The target, a GYD domain-containing protein from Alphaproteobacteria: MIVRFRYGSTNLNRLFELEDNIEAAIKAAHAGEFDGDEIATDGSDGFLYMFGPSADRLFEVVIPVLKTVDFMRGAEVTRKYGPMGKEVQETTTVLPDK

The starting design, an antibody Fv: VH: QVQLQQSGGGSVKPGGSLKLSCSASGFTVSDYAMSWVRQTPEKRLEWVASMDLNGELNYPDTVKGRFTISRDTVKNIVYLQMSSLRSEDTAMYYCVRLEYYIMYWGQGTTVTVSS VL: DVLLTQTPLSLPVSLGEQASISCRSSQSLTRGKTNKYLEWYLQKPGQSPKLLIYKASTRESGVPDRFSGSGSGTDFTLKISRVEAEDLGIYYCFQTLQVPFTFGGGTKLEIK

Folding the sequences together gives this model.
């Protein structure tokens, strides 16, 4: 599962707190692993990476955590269904702006 | 083509003030995080001010309260207002545009603070 | 604040030799499996600094493959496999984990 978002800040403290909360939620649910981020130095573009046996289960566990912060409004959450290295089915959900 | 043209440097006595200018072309300054980086005579690089995409201002403790980054979005200029200048503020000041990395540097402006 | 300590401060080298520059951070610059908040810049004489390497090991476009970055946690290394005259200048590591962003003290690469 991949989350694309615009953080907008050079101060990563709030992002790191969110990442720690996501990782804790995934571990508590036994839903997979949090794999890390990619973030532009200016915060203009950002990605969170995670994986597990069920993309839908990751989505159910992670979405409530994403909704706890304002910088995830309008984020694009892409669930990928299938094995690594192949063209796979995917679906993208856009989080609400408000 | 992206260019950052700097001006406004010079010599000043301790306690004095200067305002540096960074005129941008090829982009709009409000669309990017803008920063100032200085290089001391000892060739140390120091980040001294930034304005992020949300308009939030950040300064290290060494200049906080003495330096102010600002912009004029009509003229497409970024400023560094420096006050209460000290000899340790003597440096080459670079205007920079942040993106994923520091991709664009101005030509640099020399500031000398001496009694 | 994140302190970056570079060693050596001056690195005399003969052309064609390997050069190795160390950057040590006061805090881990690694989060998760994929991200490292460390970059390397080269300032050639009379020029502004230019990006060489980001995410500790990824070369910027146009950077020769004789440049390689490595490391994780608090310890990072830049290597130049065969030094050329155009590689001379001051190398800086730079961290983006925490504001204020900070540079290492610089390593001057110069000819013996």
């Amino acid at each position: 599962m991949i989350v694309r978002f615009r953080y907008g800040s050079t101060n990563l403290n709030r992002l790191f707190e969110l990442e720690d909360n996501i990782e804790a939620a995934i571990k508590a649910a036994h839903a997979g692993e949090f794999d890390g981020d990619e973030i532009a130095t200016d915060g203009s573009d950002g990605f969170l990476y995670m994986f597990g046996p069920s993309a839908d289960r990751l989505f159910e566990v992670v979405i409530p955590v994403l909704k706890t912060v304002d910088f995830m409004r309008g984020a694009e959450v892409t669930r990928k269904y299938g094995p690594m290295g192949k063209e796979v089915q995917e679906t993208t959900t856009v989080l609400p702006d408000k | 083509q992206v260019q950052l043209q700097q001006s406004g440097g010079g010599s000043v006595k301790p306690g004095g003030s200067l305002k540096l200018s960074c005129s941008a072309s090829g982009f709009t300054v409000s669309d990017y995080a803008m920063s100032w980086v200085r290089q001391t005579p000892e060739k140390r690089l120091e980040w001294v001010a930034s304005m992020d995409l949300n308009g939030e201002l950040n300064y290290p403790d060494t200049v906080k309260g003495r330096f102010t980054i600002s912009r004029d979005t009509v003229k497409n200029i970024v400023y560094l207002q420096m006050s209460s200048l000290r000899s340790e503020d003597t440096a080459m000041y670079y205007c920079v545009r942040l993106e994923y990395y520091i991709m664009y540097w101005g030509q640099g402006t020399t500031v000398t603070v001496s009694s | 604040d994140v302190l970056l300590t570079q060693t050596p401060l001056s690195l005399p080298v003969s052309l064609g030799e390997q050069a190795s520059i160390s950057c040590r951070s006061s805090q881990s610059l690694t989060r998760g499996k994929t991200n490292k908040y460390l970059e390397w810049y080269l300032q050639k004489p009379g020029q502004s600094p230019k990006l060489l390497i980001y995410k500790a090991s990824t070369r910027e476009s146009g950077v020769p493959d004789r440049f390689s970055g490595s490391g994780s946690g608090t310890d990072f290394t830049l290597k130049i496999s065969r030094v050329e005259a155009e590689d001379l200048g001051i190398y800086y590591c730079f961290q983006t984990l925490q504001v204020p962003f900070t540079f290492g003290g610089g390593t001057k690469l110069e000819i013996k």

The site is strongly acidic. It spans a helical patch where L12 and F16 sit near E19, D20 and E23, a strand from E33 to I39, and two loops, Y7 to N11 and A40 to S44. Target residues carry no prefix, while H: and L: mark the antibody's heavy and light chains, each numbered sequentially. All structures and binding effects described here are computed, not measured.

What does H:L98→M + L:Y37→F do to the starting design?

Predicted affinity falls, and the starting design stays. H:L98 in CDR-H3 rests against T41 and D42, while L:Y37 in CDR-L1 touches L12 and F16 and hydrogen-bonds to D37. Phenylalanine lacks the hydroxyl for that bond, a plausible cost, but the mutant cannot be placed reliably on the target and either mutation could be responsible.

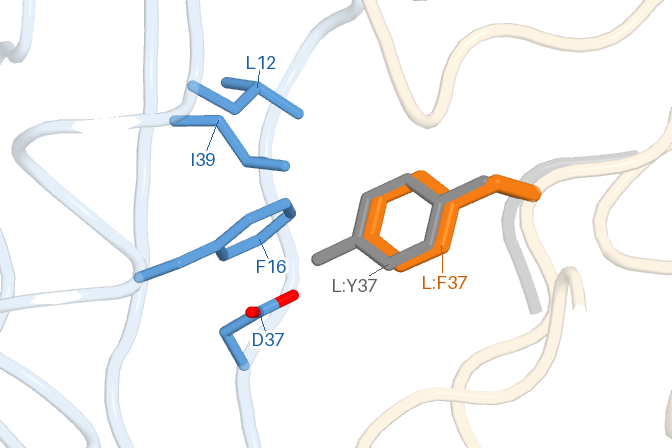
L:Y37→F near L12, F16, D37 and I39, with the old side chain gray, the new one orange and target residues blue. In every panel, a dashed line is a polar contact in that particular model; the discussion ignores those that don't recur across predictions.

How does H:L98→Y + H:Y100→A + L:Y37→H + L:T96→V fare?

Predicted affinity falls steeply, so none is kept. Originally H:Y100 lies against A40 and hydrogen-bonds to T41 and D45, and L:T96 in CDR-L3 touches T41. Three mutations thus alter neighbors of T41, while the fourth replaces a partner of D37. With no trustworthy model of the complex, their effects cannot be separated.

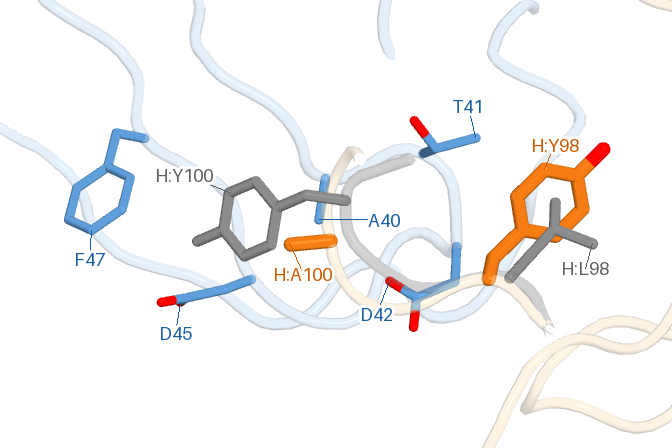
H:Y100→A + H:L98→Y beside A40, T41, D42 and D45.

What about reversing a charge in CDR-H3 with H:E99→K?

Predicted affinity rises, making this the best design so far. The glutamate's backbone bonds to T41 and D42, whereas the lysine only grazes D42. H:Y100 gains a backbone bond to D42, and in CDR-H2, H:D52 and H:E56 gain bonds to T10 and S9, though H:N54 loses its bond to G8. Lysine forms no salt bridge, so the benefit may come from these rearrangements or from general attraction to an acidic surface.

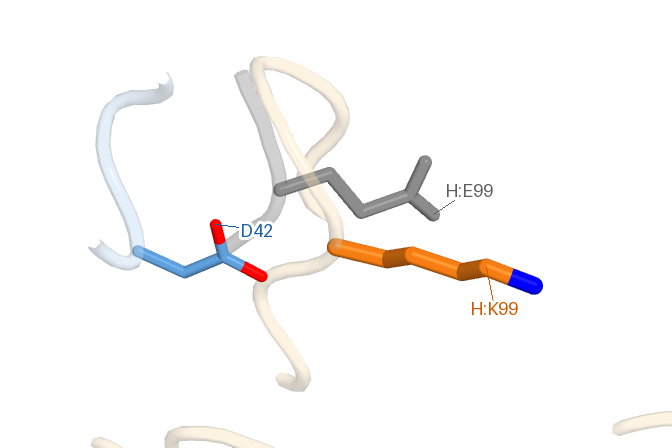
H:E99→K next to D42.

What follows from adding a lysine to CDR-L1 with L:G32→K?

Predicted affinity is essentially unchanged, and the mutation is not adopted. Glycine has no lasting contact, while lysine forms salt bridges with D20 and E23 and lies against F34 and G36. The contacts alone do not explain the result, though the cost of stripping water from charged groups may offset their pairing.

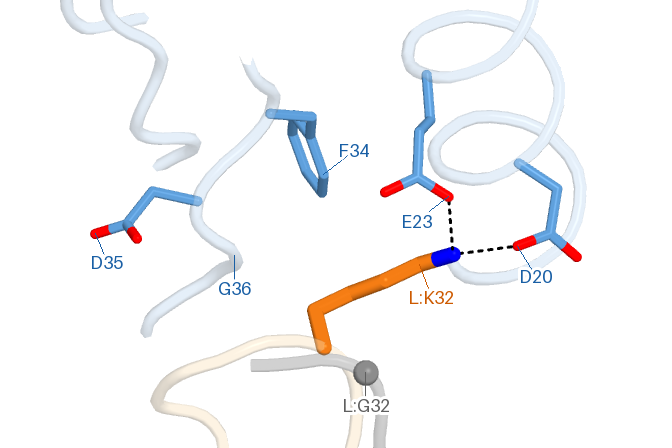
L:G32→K among D20, E23, F34 and G36.

Where does H:L98→I + L:K33→R lead?

It lowers predicted affinity and is dropped. Isoleucine touches T41 and D42 as leucine does. L:K33 leans on D35, and its arginine replacement makes salt bridges with E33 and D35. Nothing in these contacts clearly accounts for the loss.

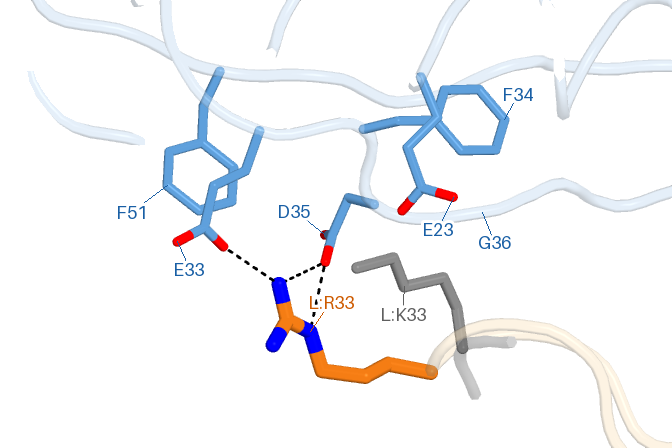
L:K33→R by E33, F34 and D35.

What happens with two arginines, H:E56→R + H:Y100→R?

The trial brings a large fall in predicted affinity, and both are discarded. H:E56 had been bonding to S9, and H:Y100 holding T41 and D42 through its backbone. The mutant has no dependable placement, so the cause is unclear, but extra positive charge is evidently not enough on this acidic target.

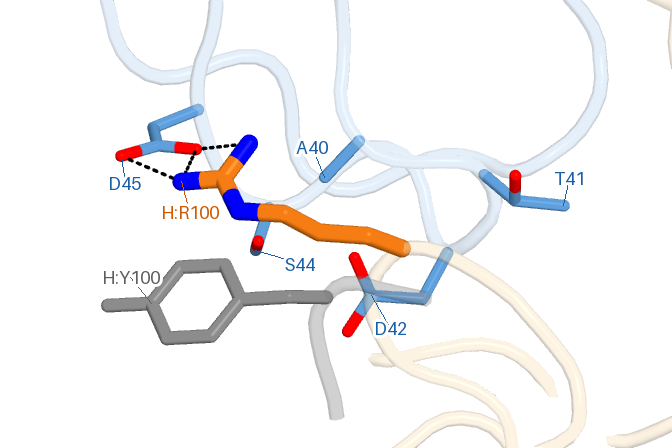
H:Y100→R near A40, T41, D42 and D45.

How does the design respond to H:A33→E + L:R31→Y?

Its predicted affinity falls sharply, and the pair is rejected. In CDR-H1, alanine only brushes D42; glutamate bonds to T41 but brings its negative charge close to that of D42. In CDR-L1, tyrosine keeps the arginine's contacts with F16 but trades salt bridges to E19 and D20 for a hydrogen bond to D20. The antibody shifts, and H:D52 loses its bonds to S9 and T10. Both repulsion and lost charge pairing may contribute.

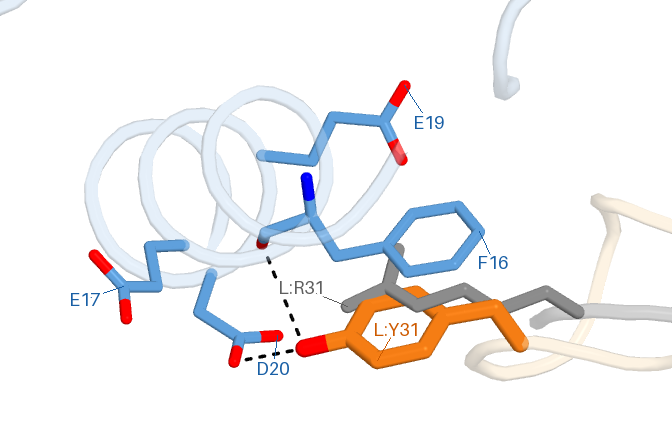
L:R31→Y facing F16, E19 and D20.

What comes of L:T96→Q + L:L97→M in CDR-L3?

Predicted affinity falls a long way, so neither stays. The new side chains touch the same partners as before, T41 and F16 respectively. However, H:L98 loses contact with T41 and D42, and H:Y100 loses its backbone bond to T41. The longer side chains may disturb how CDR-H3 meets that loop.

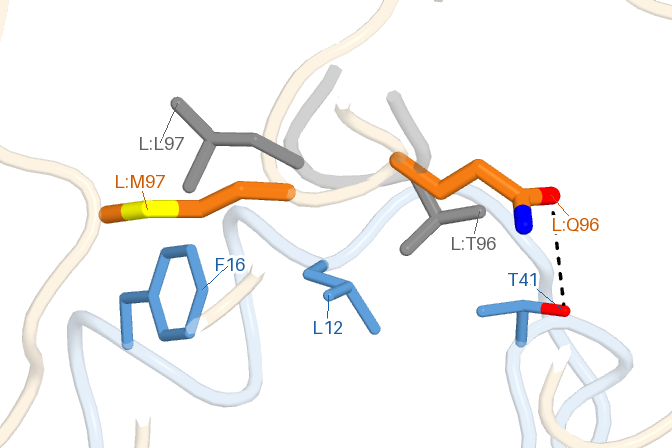
L:T96→Q + L:L97→M with L12, F16 and T41.

What does H:L98→I do alone?

It causes a large fall in predicted affinity, and leucine remains. Isoleucine keeps the contact with T41 but not D42, and L:V99 comes away from T10. Branching close to the backbone may fit poorly here. The loss is milder when L:K33→R accompanies it, suggesting that the arginine partly compensates in that earlier trial.

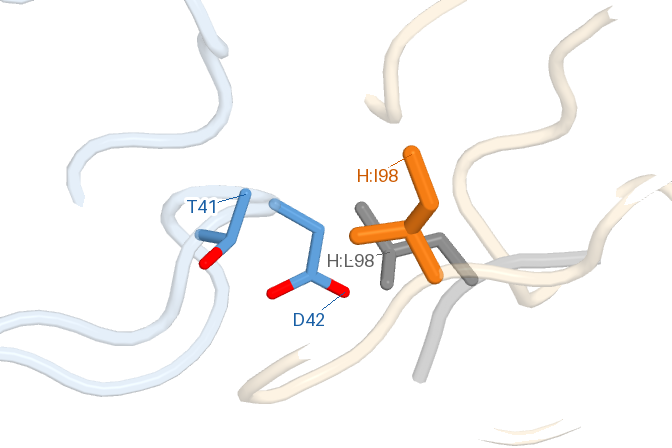
H:L98→I beside T41 and D42.

And the combination H:L98→I + H:K99→E + L:N35→S + L:L97→Y?

Predicted affinity falls, leaving the best design so far in place. Isoleucine touches T41 and D42, glutamate restores position 99's backbone bonds to them, and tyrosine stays on F16. In CDR-L1, serine keeps the asparagine's contacts with D37 and adds a bond to its backbone. Meanwhile H:L53 lets go of G8. Isoleucine is a suspect given its result alone, but this trial cannot assign blame.

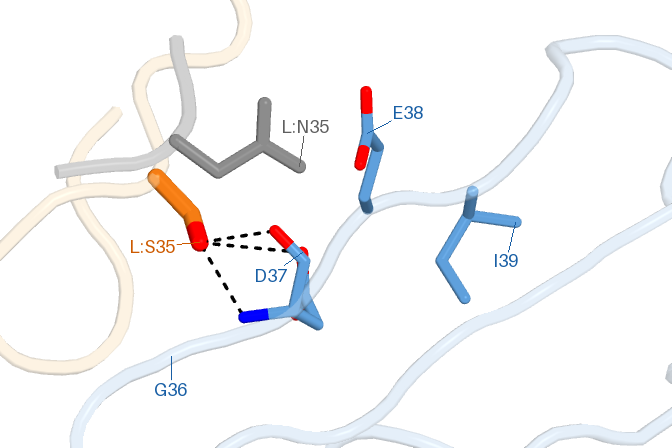
L:N35→S along G36, D37, E38 and I39.

What is the effect of swapping an amide for an acid with L:N35→D?

Predicted affinity plunges, and the swap is discarded. Asparagine hydrogen-bonds to D37. Aspartate has nearly the same shape but lacks the amide's hydrogen-bond donor and would face a like charge. Repulsion is the likely cause, although no reliable structure is available to confirm it.

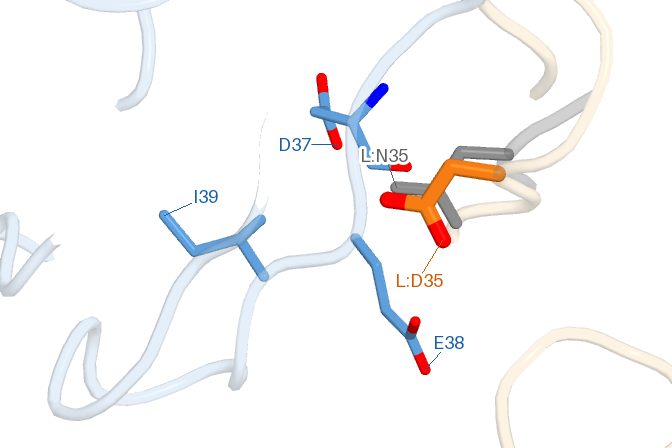
L:N35→D near D37, E38 and I39.

How does H:K99→E + H:Y100→G turn out?

Predicted affinity rises, and both are carried forward. Position 99 only skims D42 with either residue. Glycine gives up the tyrosine's packing against A40 and D45 yet keeps the backbone bonds to T41 and D42. Since position 99 is back to glutamate, this design differs from the start only by H:Y100→G, which earns the credit for the gain over the start. Glycine's flexibility may let the backbone meet the target loop with less strain.

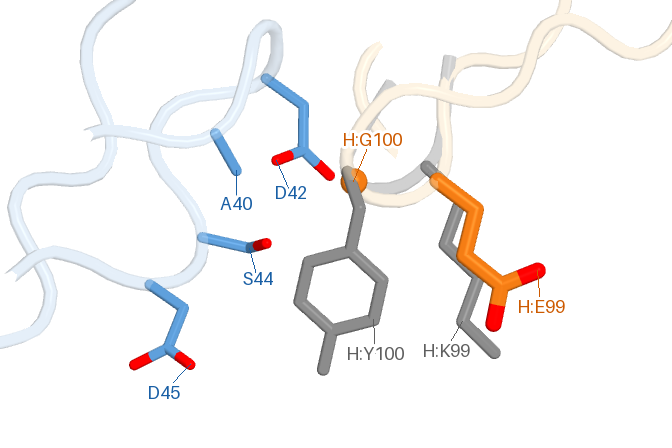
H:Y100→G + H:K99→E beside A40, D42, S44 and D45.

What happens when L:G32→K + L:F101→W is applied to that design?

A rise in predicted affinity makes this the best design so far. Lysine again bridges to D20 and E23, and neighboring L:T34 gains a backbone bond to D35. In CDR-L3, tryptophan sets a larger ring against the phenylalanine's partners, T10 and T41. The lysine's earlier neutral result hints that tryptophan matters, but the background has changed and tryptophan is never tested alone.

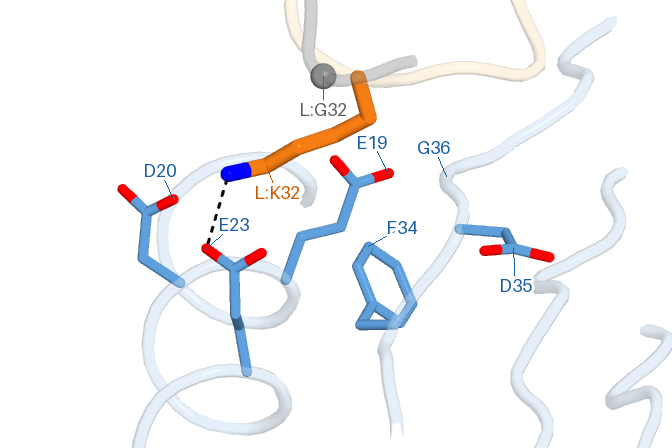
L:G32→K with E19, D20, E23 and F34.

What results from H:A33→V + H:S50→G + L:N35→S + L:V99→L?

Predicted affinity rises, and all four are kept. Valine reaches T10 and D42 without adding charge, where alanine scarcely met D42. Glycine removes a faint contact between CDR-H2 and T10. Serine bonds to the backbone of D37 in place of the asparagine's bond to its side chain, and leucine retains the contacts with T10 and N11. A snugger fit around T10 is plausible, but the gain belongs to the set.

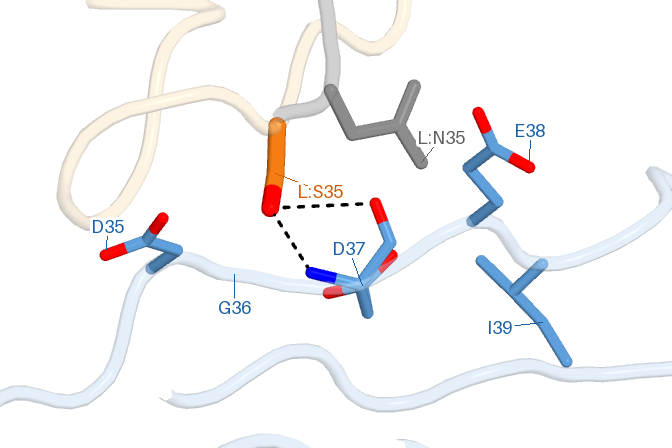
L:N35→S beside the strand from D35 to I39.

What does H:L53→W + L:S35→K change?

Predicted affinity falls heavily, and neither is retained. In CDR-H2, tryptophan still touches G8 and S44 and adds a bond to D42, but the leucine's backbone bond to G8 disappears, as does the hold of H:N54 on G8. Lysine bonds to the backbone of I39 instead of D37, while H:Y101 loses its own bond to I39. The bulkier residues may displace more useful contacts than they create.

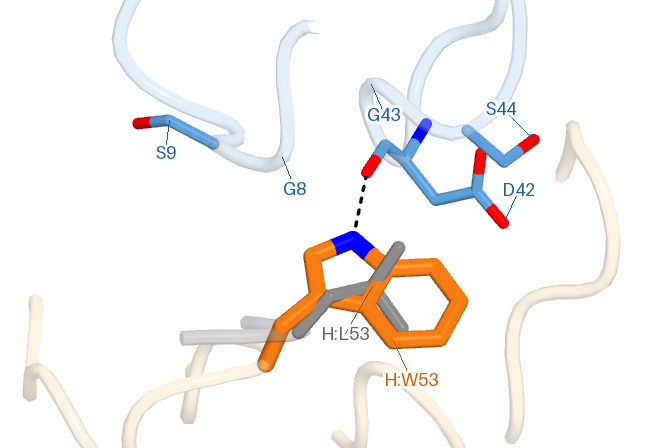
H:L53→W near G8, S9, D42 and S44.

The best design overall carries H:A33→V + H:S50→G + H:Y100→G + L:G32→K + L:N35→S + L:V99→L + L:F101→W. Its predicted affinity is far above that of the start, and its interface is modelled with confidence.

Its sequence: VH: QVQLQQSGGGSVKPGGSLKLSCSASGFTVSDYVMSWVRQTPEKRLEWVAGMDLNGELNYPDTVKGRFTISRDTVKNIVYLQMSSLRSEDTAMYYCVRLEGYIMYWGQGTTVTVSS VL: DVLLTQTPLSLPVSLGEQASISCRSSQSLTRKKTSKYLEWYLQKPGQSPKLLIYKASTRESGVPDRFSGSGSGTDFTLKISRVEAEDLGIYYCFQTLQLPWTFGGGTKLEIK

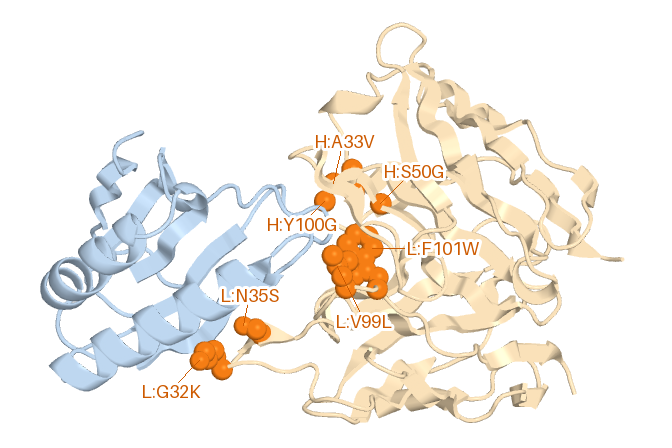
The final complex, with the target pale blue, the antibody pale orange and side chains that differ from the start as orange spheres.

What, then, does this target want from a binder?

Along the acidic helix and strand, the predictions favor designs with basic light-chain residues: L:R31 and L:K32 facing E19, D20 and E23, L:K33 at E33, and L:K55 at E38. New salt bridges alone do not guarantee a gain. Near D37, neutral hydrogen-bonding side chains are preferred, with a small one at L:35 and tyrosine at L:37, which also joins L:L97 against F16.

At the two loops, the predictions favor backbone hydrogen bonds and uncharged packing. Glycine at H:100 pairs with T41 and D42, and H:L53 and H:N54 hold G8. Around T10 and T41 sit the hydrophobic H:V33, H:L98, L:L99 and L:W101.

The clearest things to avoid are aspartate at L:35 and isoleucine at H:98. With less certainty, because they are tried only in combination, the predictions also disfavor an acid at H:33, arginines at H:56 and H:100, replacing L:R31 or L:Y37, and bulkier residues at H:53, L:35 or L:96.